Our target was an mRNA interferase from Verrucomicrobiota, or possibly one domain of it, and our binder was a nanobody of 125 residues. The structures and effects you will meet here are a model's predictions, plausible but never checked by experiment.

Here is the target: MNPSVITKINSFEVWLADFGFIGKIRPVLILSIPQENDARNLVVVLPLTSQIRGLRGEVNIGKPKWLPKQSAVNIQGIASIDANKLVRKMGKLTDSQITNIKEKLCEYLSL

And here is the starting nanobody: QVQLVESGGGSVQAGGSLRLSCAASGYTDGIYAIGWFRQAPGKEREGVAALYPDYDYAYYADSVKGRFTVSLDNAKNTVYLQMNSLKPEDTALYYCAALLRSKADGPITLSYFYWGQGTQVTVSA

The two are predicted to dock like this:
């Protein structure tokens, strides 16, 4: 990843990601990004889903203007990905949404 | 129901160009992805290029990046595949395909796509 691209990615932004399969283009929420001295050049993300079940592991974020559908953050789908998979920034969550996601993530991970 | 009609296939020598067209109609749900697959004899159908209108994004298979361009004319509901610098390995039956938003949230299989009948592209050495 180009270092200038890495410095443009911030935690709790939502980015469009391309996973290389036709039909596998979806938004992801950025949790962590690589720093200069990190062991690996990876981005930790939570995928977004419009298949909202209202169950544990989901955090509903509504339909902000920069998303095409009502969406939730899927905590169960937590993953690390190559930053090269990120296409573009779509938007960012509100402060209240960020707080809620942090709480639910800690609860889900027993932290 | 969704109908996809391809045209523009044919025979061309290596290094040549072709432009495929796909007229789309009959959909009531939003389109998640629309684009092109191809199938060479004895091989599985593979994705070539697709547009994702909600995200203003175009996907290309590695084998065609820099040579093929997918585009959409919204006024005509027509998707195009401009194929430049064609190689014999591009020889295949090319299908227009569309995936509706309602089928795109979970795992995606080829059976969820609507398909055209295909248009043959033959590239001679």
């Amino acid at each position: 990843m180009n270092p200038s691209v890495i410095t443009k990615i911030n935690s709790f932004e939502v980015w469009l990601a391309d996973f290389g399969f036709i039909g596998k283009i979806r938004p992801v929420l950025i949790l962590s990004i690589p720093q200069e001295n990190d062991a690996r050049n990876l981005v930790v993300v939570l995928p977004l889903t419009s298949q909202i079940r209202g169950l544990r592991g989901e955090v509903n974020i509504g339909k902000p203007k920069w998303l095409p559908k009502q969406s939730a953050v899927n905590i169960q789908g937590i993953a690390s990905i190559d930053a090269n998979k990120l296409v573009r920034k779509m938007g960012k969550l509100t402060d209240s949404q960020i707080t809620n996601i942090k709480e639910k993530l800690c609860e889900y991970l027993s932290l | 129901q969704v109908q996809l009609v391809e045209s523009g296939g044919g025979s061309v020598q290596a290094g040549g160009s072709l432009r495929l067209s796909c007229a789309a109609s009959g959909y009531t749900d939003g389109i998640y992805a629309i684009g092109w697959f191809r199938q060479a004899p004895g091989k599985e159908r593979e994705g070539v290029a697709a547009l994702y209108p909600d995200y203003d994004y175009a996907y290309y298979a590695d084998s065609v990046k820099g040579r093929f361009t997918v585009s959409l004319d919204n006024a005509k509901n027509t998707v195009y595949l401009q194929m430049n610098s064609l190689k014999p390995e591009d020889t295949a039956l090319y299908y227009c395909a569309a995936l509706l938003r309602s089928k795109a949230d979970g795992p995606i299989t080829l059976s969820y796509f609507y398909w055209g009948q295909g248009t043959q592209v033959t590239v001679s050495a």

We number each chain sequentially, without an antibody numbering scheme. At the start, the nanobody's CDR2 lay across a largely hydrophobic patch. Its Tyr55 rested on target Leu16, Pro27, Pro68 and Met90, while its Tyr57 covered Leu16, Ile25 and Val87 and hydrogen-bonded to Asp18.

Next door, the target loop from Gly20 to Lys24 led into a strand at Ile25. Binder Tyr59, Tyr52 and Tyr32 hydrogen-bonded to the backbone of this stretch, and binder Phe37 and Phe113 met target Ile22. CDR3 also reached target Gln51 and Lys69.

## Position 106

When G106Q was introduced into the starting design, predicted binding improved. This CDR3 glycine had grazed target Arg26, and the glutamine found no steady partner, although binder Asp105 now touched target Thr49. The benefit may have been indirect, through the shape of the loop. This variant became the current lead.

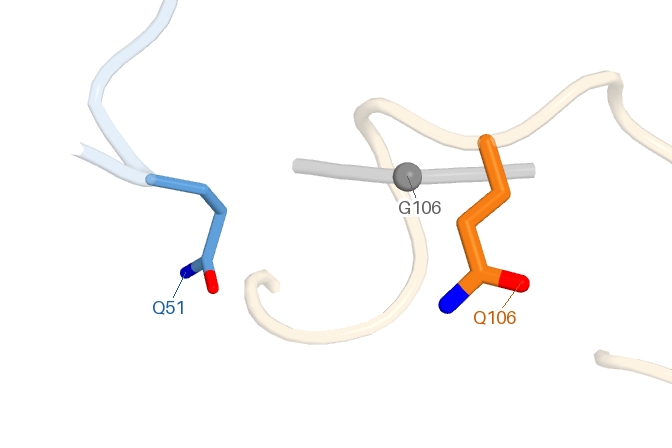
G106Q is shown near target Gln51, with the old side chain gray, the new one orange and target residues blue. These views use one predicted model apiece and draw its polar contacts as dashes; the text follows the consensus of the predictions, so the two can differ.

## Positions 54, 55 and 57

We come to D54Y, Y55K and Y57F, and the computed verdict was strongly destabilizing for binding. No reliable pose emerged, so we can only reason from what was replaced. Lysine would bring a charge to the greasy patch beneath binder Tyr55, and phenylalanine lacks the hydroxyl that Tyr57 offered target Asp18. Either could have hurt, as could extra bulk beside target Pro68.

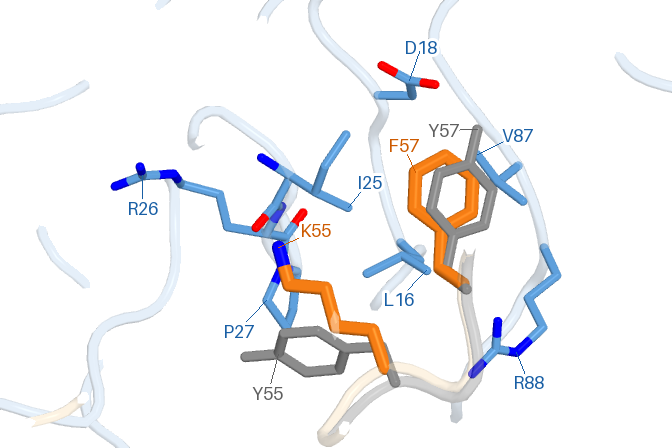
Y55K and Y57F are laid onto the earlier pose, near target Leu16, Asp18, Ile25 and Pro27.

## Position 102

Following S102H, predicted binding was essentially unaltered. Serine and histidine both just brushed target Gln51, suggesting that this CDR3 side chain had little to do. The current lead stayed.

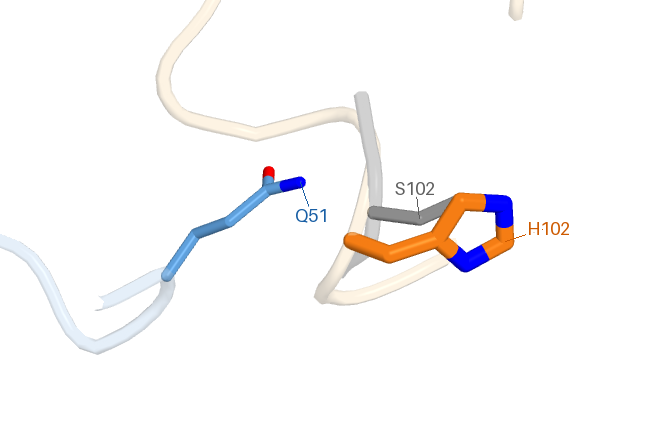
S102H is shown beside target Gln51.

## Positions 59, 102 and 113

When Y59Q, S102H and F113L entered the current lead, modelled binding declined. Binder Gln59 kept the hydrogen bond to target Gly20 and added others to Asp18 and the Ile22 backbone, while Leu113 still touched Ile22. Extra hydrogen bonds, you see, did not guarantee a gain. Since S102H alone had been neutral, the loss of one or both aromatic rings was the likelier cause.

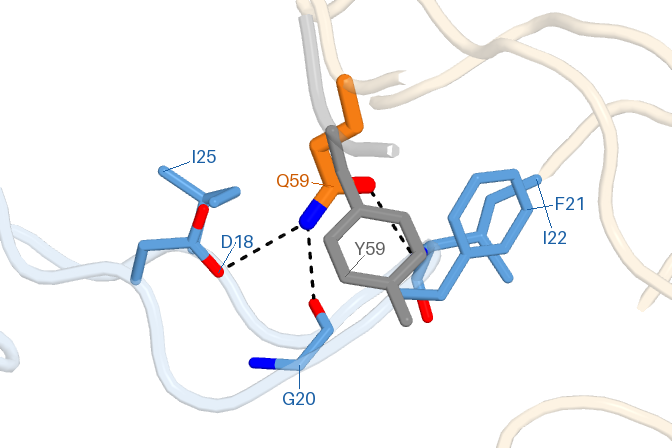
Y59Q is shown with target Asp18, Gly20, Phe21, Ile22 and Ile25.

## Positions 52, 55 and 103

For Y52H, Y55F and K103Y, the prediction was strongly stabilizing for binding. Binder His52 preserved the hydrogen bond to the target's Gly23 backbone with a smaller ring. Phe55 stayed on the hydrophobic patch, trading Met90 for Ile25, and shedding a hydroxyl plausibly suited those surroundings. In CDR3, neither lysine nor tyrosine at 103 held a steady contact. We cannot divide the credit, and all three mutations joined G106Q in the current lead.

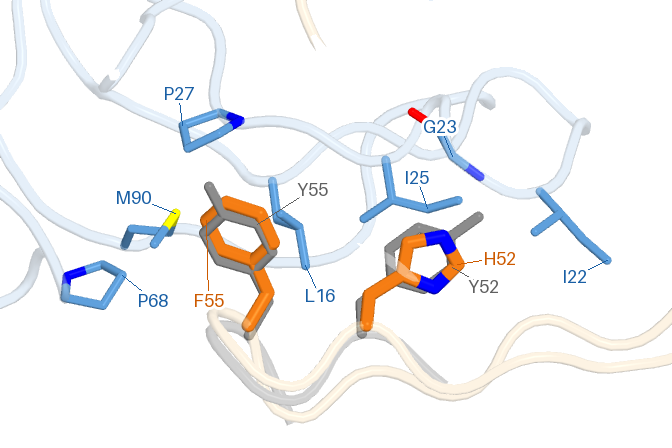
Y55F and Y52H are shown against target Leu16, Gly23, Ile25, Pro27 and Pro68.

## Positions 52, 55 and 102

Following H52Y, F55V and S102N, predicted binding was greatly reduced. The contacts at 52 and 102 were unchanged, but binder Val55 lost target Ile25, Pro27 and Pro68, keeping only Leu16 and its backbone bond to Arg88. Valine was probably too short to span the patch, though the other mutations may have contributed.

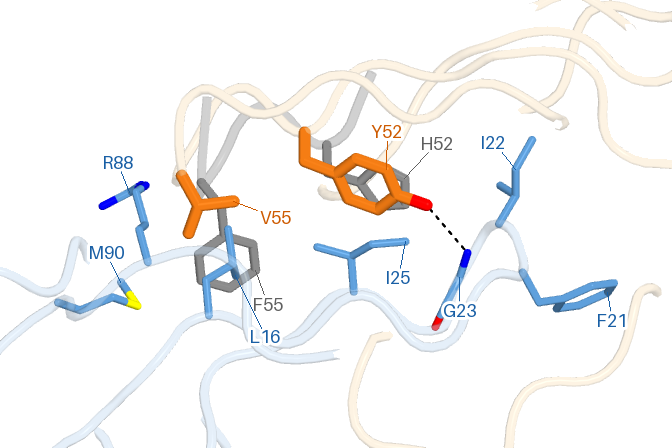
F55V and H52Y are shown near target Leu16, Gly23, Ile25 and Arg88.

## Positions 32, 105 and 113

When Y32I, D105G and F113L were introduced, computed binding declined sharply, and the pose shifted. Binder Ile32 could not replace tyrosine's hydrogen bond to the target's Ile25 backbone. Gly105 gave up the aspartate's salt bridge to Arg26 and hydrogen bond to Thr49, and Leu113 came away from Ile22. With so much lost together, no single mutation could be blamed.

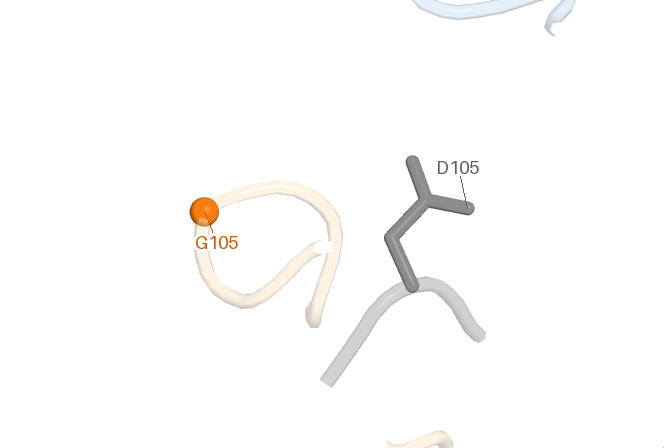
D105G is shown with the old binder laid onto the new pose, and no target residue close enough to draw.

## Positions 32, 57 and 101

The modelled verdict on Y32V, Y57E and R101F was strongly destabilizing. The nanobody adopted a different pose, with its Phe101 on the patch formed by target Leu16, Pro27, Pro68 and Met90. Binder Val32 lost the backbone hydrogen bond, and Glu57 held no steady contact. A carboxylate was presumably unwelcome among hydrophobic residues and beside target Asp18.

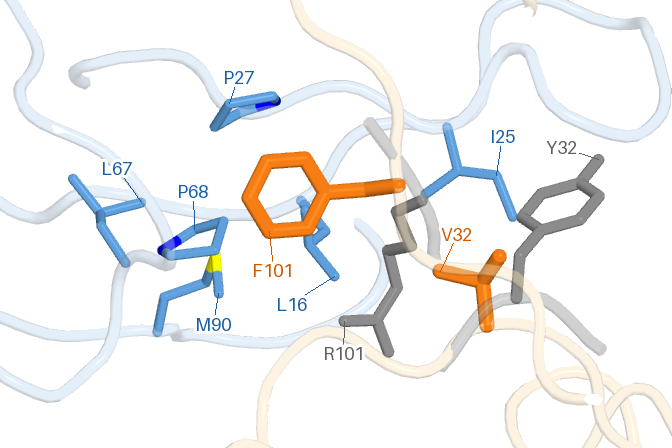
R101F and Y32V are shown with the old binder laid onto the new pose, near target Leu16, Ile25, Pro27 and Pro68.

## Phenylalanine at 52

Following H52F alone, predicted binding was greatly reduced. The new ring still lay against target Gly23 and Ile25, but could not hydrogen-bond to the backbone, and binder Phe55 lost touch with Ile25. Histidine and tyrosine had both made that bond, so we may infer that a polar group mattered here.

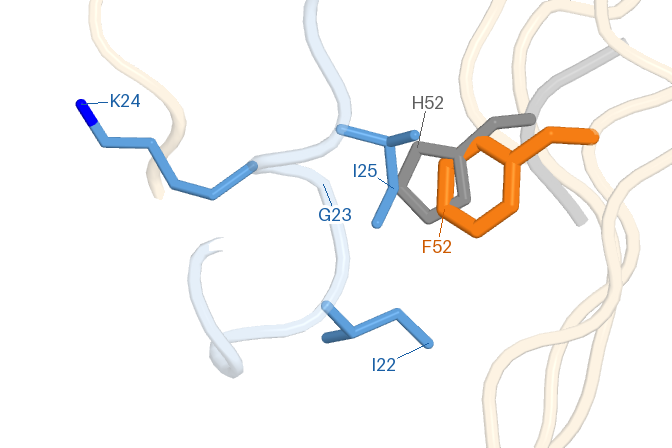
H52F is shown beside target Ile22, Gly23, Lys24 and Ile25.

## Leucine at 52

When H52L went into the current lead, predicted binding declined. Leucine also kept target Ile25 while forfeiting the Gly23 bond, and neighboring binder residues lost some packing. That supported the same inference, although the contacts did not explain why leucine cost less than phenylalanine.

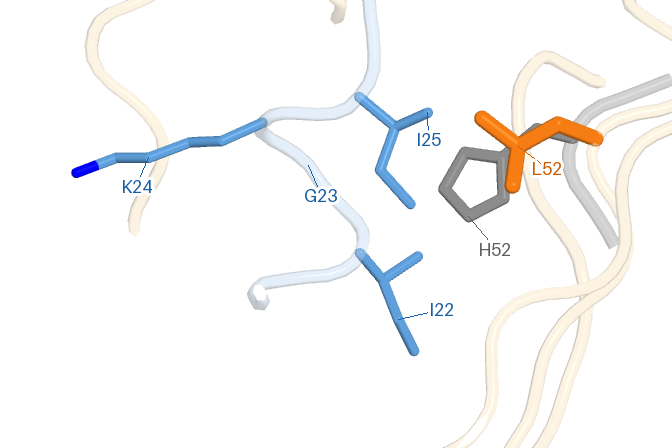
H52L is shown beside target Ile22, Gly23, Lys24 and Ile25.

## Position 99

Now take L99I, which was predicted to be strongly destabilizing for binding. Both isomers merely skimmed target Gly23 from CDR3, and the only loss was between binder Phe55 and target Ile25. The contacts did not account for so large an effect.

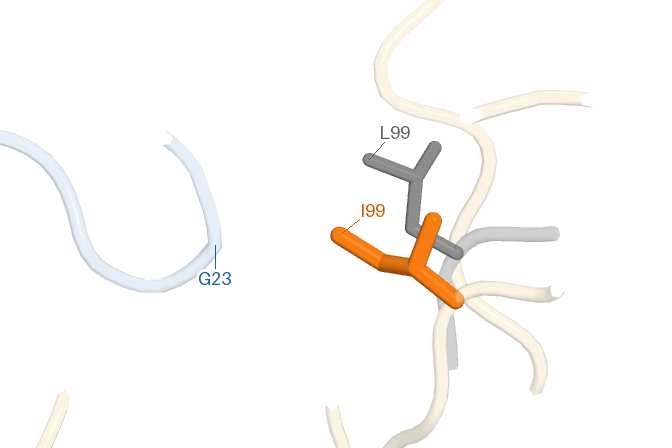
L99I is shown near target Gly23.

## Positions 33, 59 and 99

Following A33N, Y59T and L99S, computed binding was reduced, and the pose moved. Binder Thr59 bonded to the target's Gly23 backbone but lacked tyrosine's broad cover over Gly20, Phe21, Ile22 and Ile25. Asn33 and Ser99 had no steady partners, and binder Phe37 and Ala50 left Ile22. The grip on this target loop seemed to have loosened.

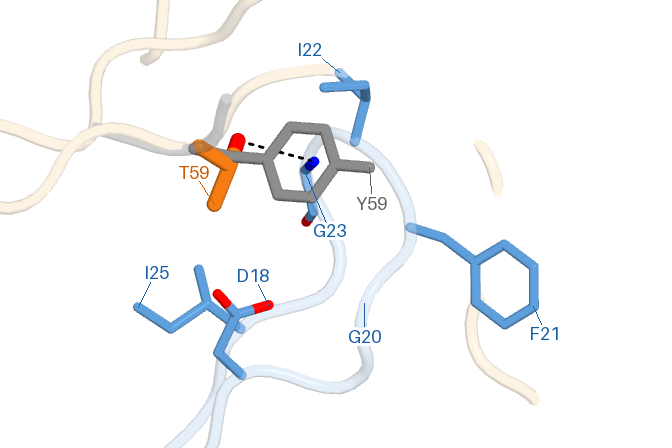
Y59T is shown with target Asp18, Ile25 and the loop from Gly20 to Gly23.

## Positions 57, 101 and 110

When Y57D, R101F and L110P were introduced, predicted binding fell steeply, leaving no trustworthy pose to inspect. Once more, an acid replaced the binder tyrosine facing target Asp18, which could have caused repulsion. But R101F had also accompanied the earlier acid, and proline might have distorted CDR3, so the cause remained open.

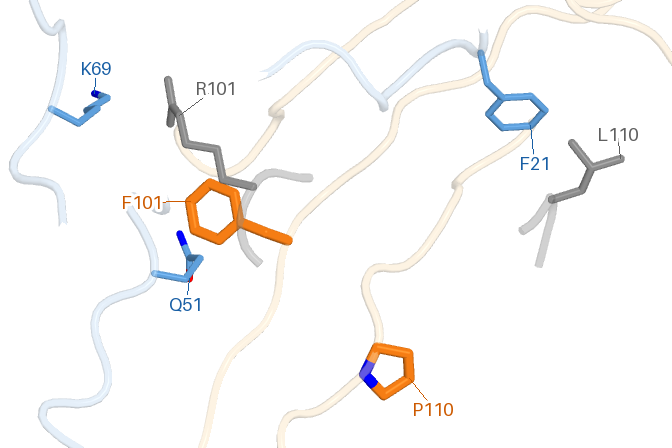
R101F and L110P are laid onto the earlier pose, near target Phe21, Gln51 and Lys69.

## Positions 99, 101 and 102

For L99V, R101I and S102G, the computed verdict was roughly neutral. Binder Ile101 removed a positive charge from beside target Lys69, and Tyr103 gained Arg26, Pro27 and Leu48, but Asp105 lost Arg26, Thr49 and Gln51. Gains and losses may have cancelled. Notice that valine at 99 was tolerated in this company, so branching near the backbone did not simply explain the isoleucine result. We kept the current lead.

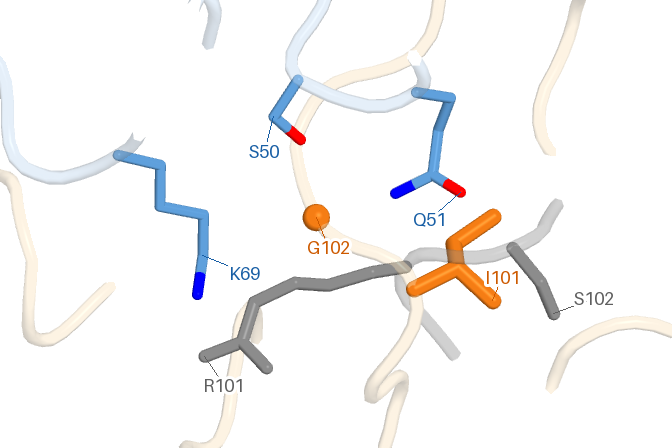
R101I and S102G are shown near target Ser50, Gln51 and Lys69.

## Positions 55, 101 and 105

Following F55L, R101Q and D105N, predicted binding was about the same. Binder Leu55 retained target Leu16, Ile25 and Pro68, reaching further than valine had. Gln101 left Lys69, and Asn105 exchanged the Arg26 salt bridge for a hydrogen bond to Asn74. With binder Tyr103 settling on Arg26 and Pro27, neither the ring at 55 nor the salt bridge seemed indispensable. These mutations were not carried forward.

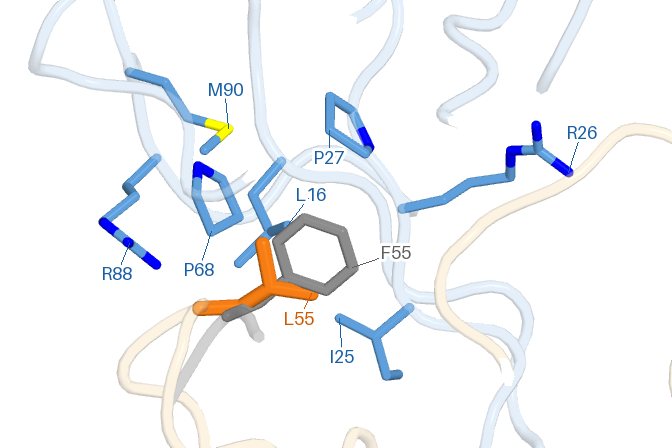
F55L is shown against target Leu16, Ile25, Pro27 and Pro68.

## Positions 54, 104 and 106

When D54E, A104S and Q106G were introduced, predicted binding improved. Binder Asp54 had only brushed target Pro68 and Lys69, whereas the longer glutamate rested on Pro68 and formed a salt bridge with Lys69. Binder Arg101 also moved from that lysine to Gln51. Ser104 kept its backbone bond to Arg26 and added contact with Gln51, and the restored Gly106 bonded to Arg26 through its own backbone, although Asp105 lost its salt bridge. Better charge pairing and a resettled CDR3 may both have helped, and this variant became the current lead.

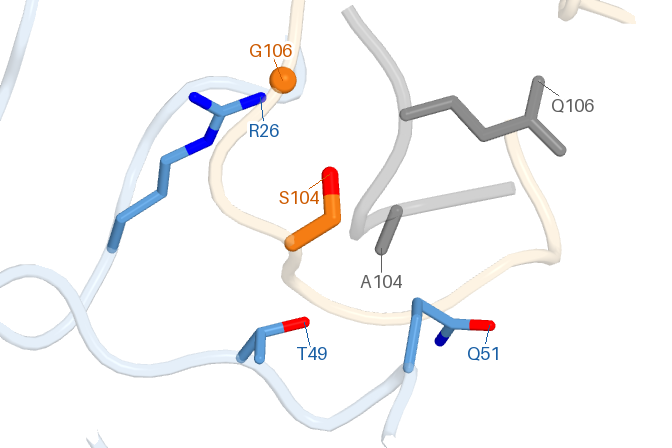
A104S and Q106G are shown with the old binder laid onto the new pose, near target Arg26, Thr49 and Gln51.

## The design and its target

That variant was the best overall, with far better predicted binding than the start and a confidently modelled interface. It carried Y52H, D54E, Y55F, K103Y and A104S, with position 106 back at glycine. Its Tyr103, which had first appeared without a steady partner, lay against target Pro27, Thr49, Ser50, Pro68 and Lys69 and hydrogen-bonded to Ser71.

Here is its sequence: QVQLVESGGGSVQAGGSLRLSCAASGYTDGIYAIGWFRQAPGKEREGVAALHPEFDYAYYADSVKGRFTVSLDNAKNTVYLQMNSLKPEDTALYYCAALLRSYSDGPITLSYFYWGQGTQVTVSA

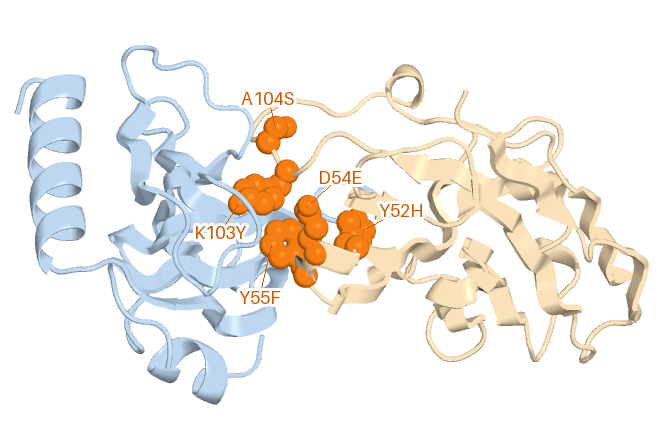
The final complex is shown with the target pale blue, the binder pale orange and side chains that differ from the start as orange spheres.

So what did this target want? The predictions favored a sizeable hydrophobic side chain at binder position 55, phenylalanine or perhaps leucine, over target Leu16, Pro27 and Pro68. They favored a polar ring at 52, with histidine bonding to the Gly23 backbone. The preferred designs kept tyrosines at 32, 57 and 59, combining packing with hydrogen bonds, and phenylalanines at 37 and 113 against target Ile22. Glutamate at 54 facing Lys69, tyrosine at 103 and a CDR3 backbone meeting Arg26 completed the best model, while 101 and 102 appeared more forgiving.

The clearest things to avoid, by these predictions, were phenylalanine or leucine at 52 and isoleucine at 99, each tested alone. Valine or lysine at 55, acids at 57 and replacements for the tyrosines at 32 and 59 also looked unfavorable, though we saw those only in combination.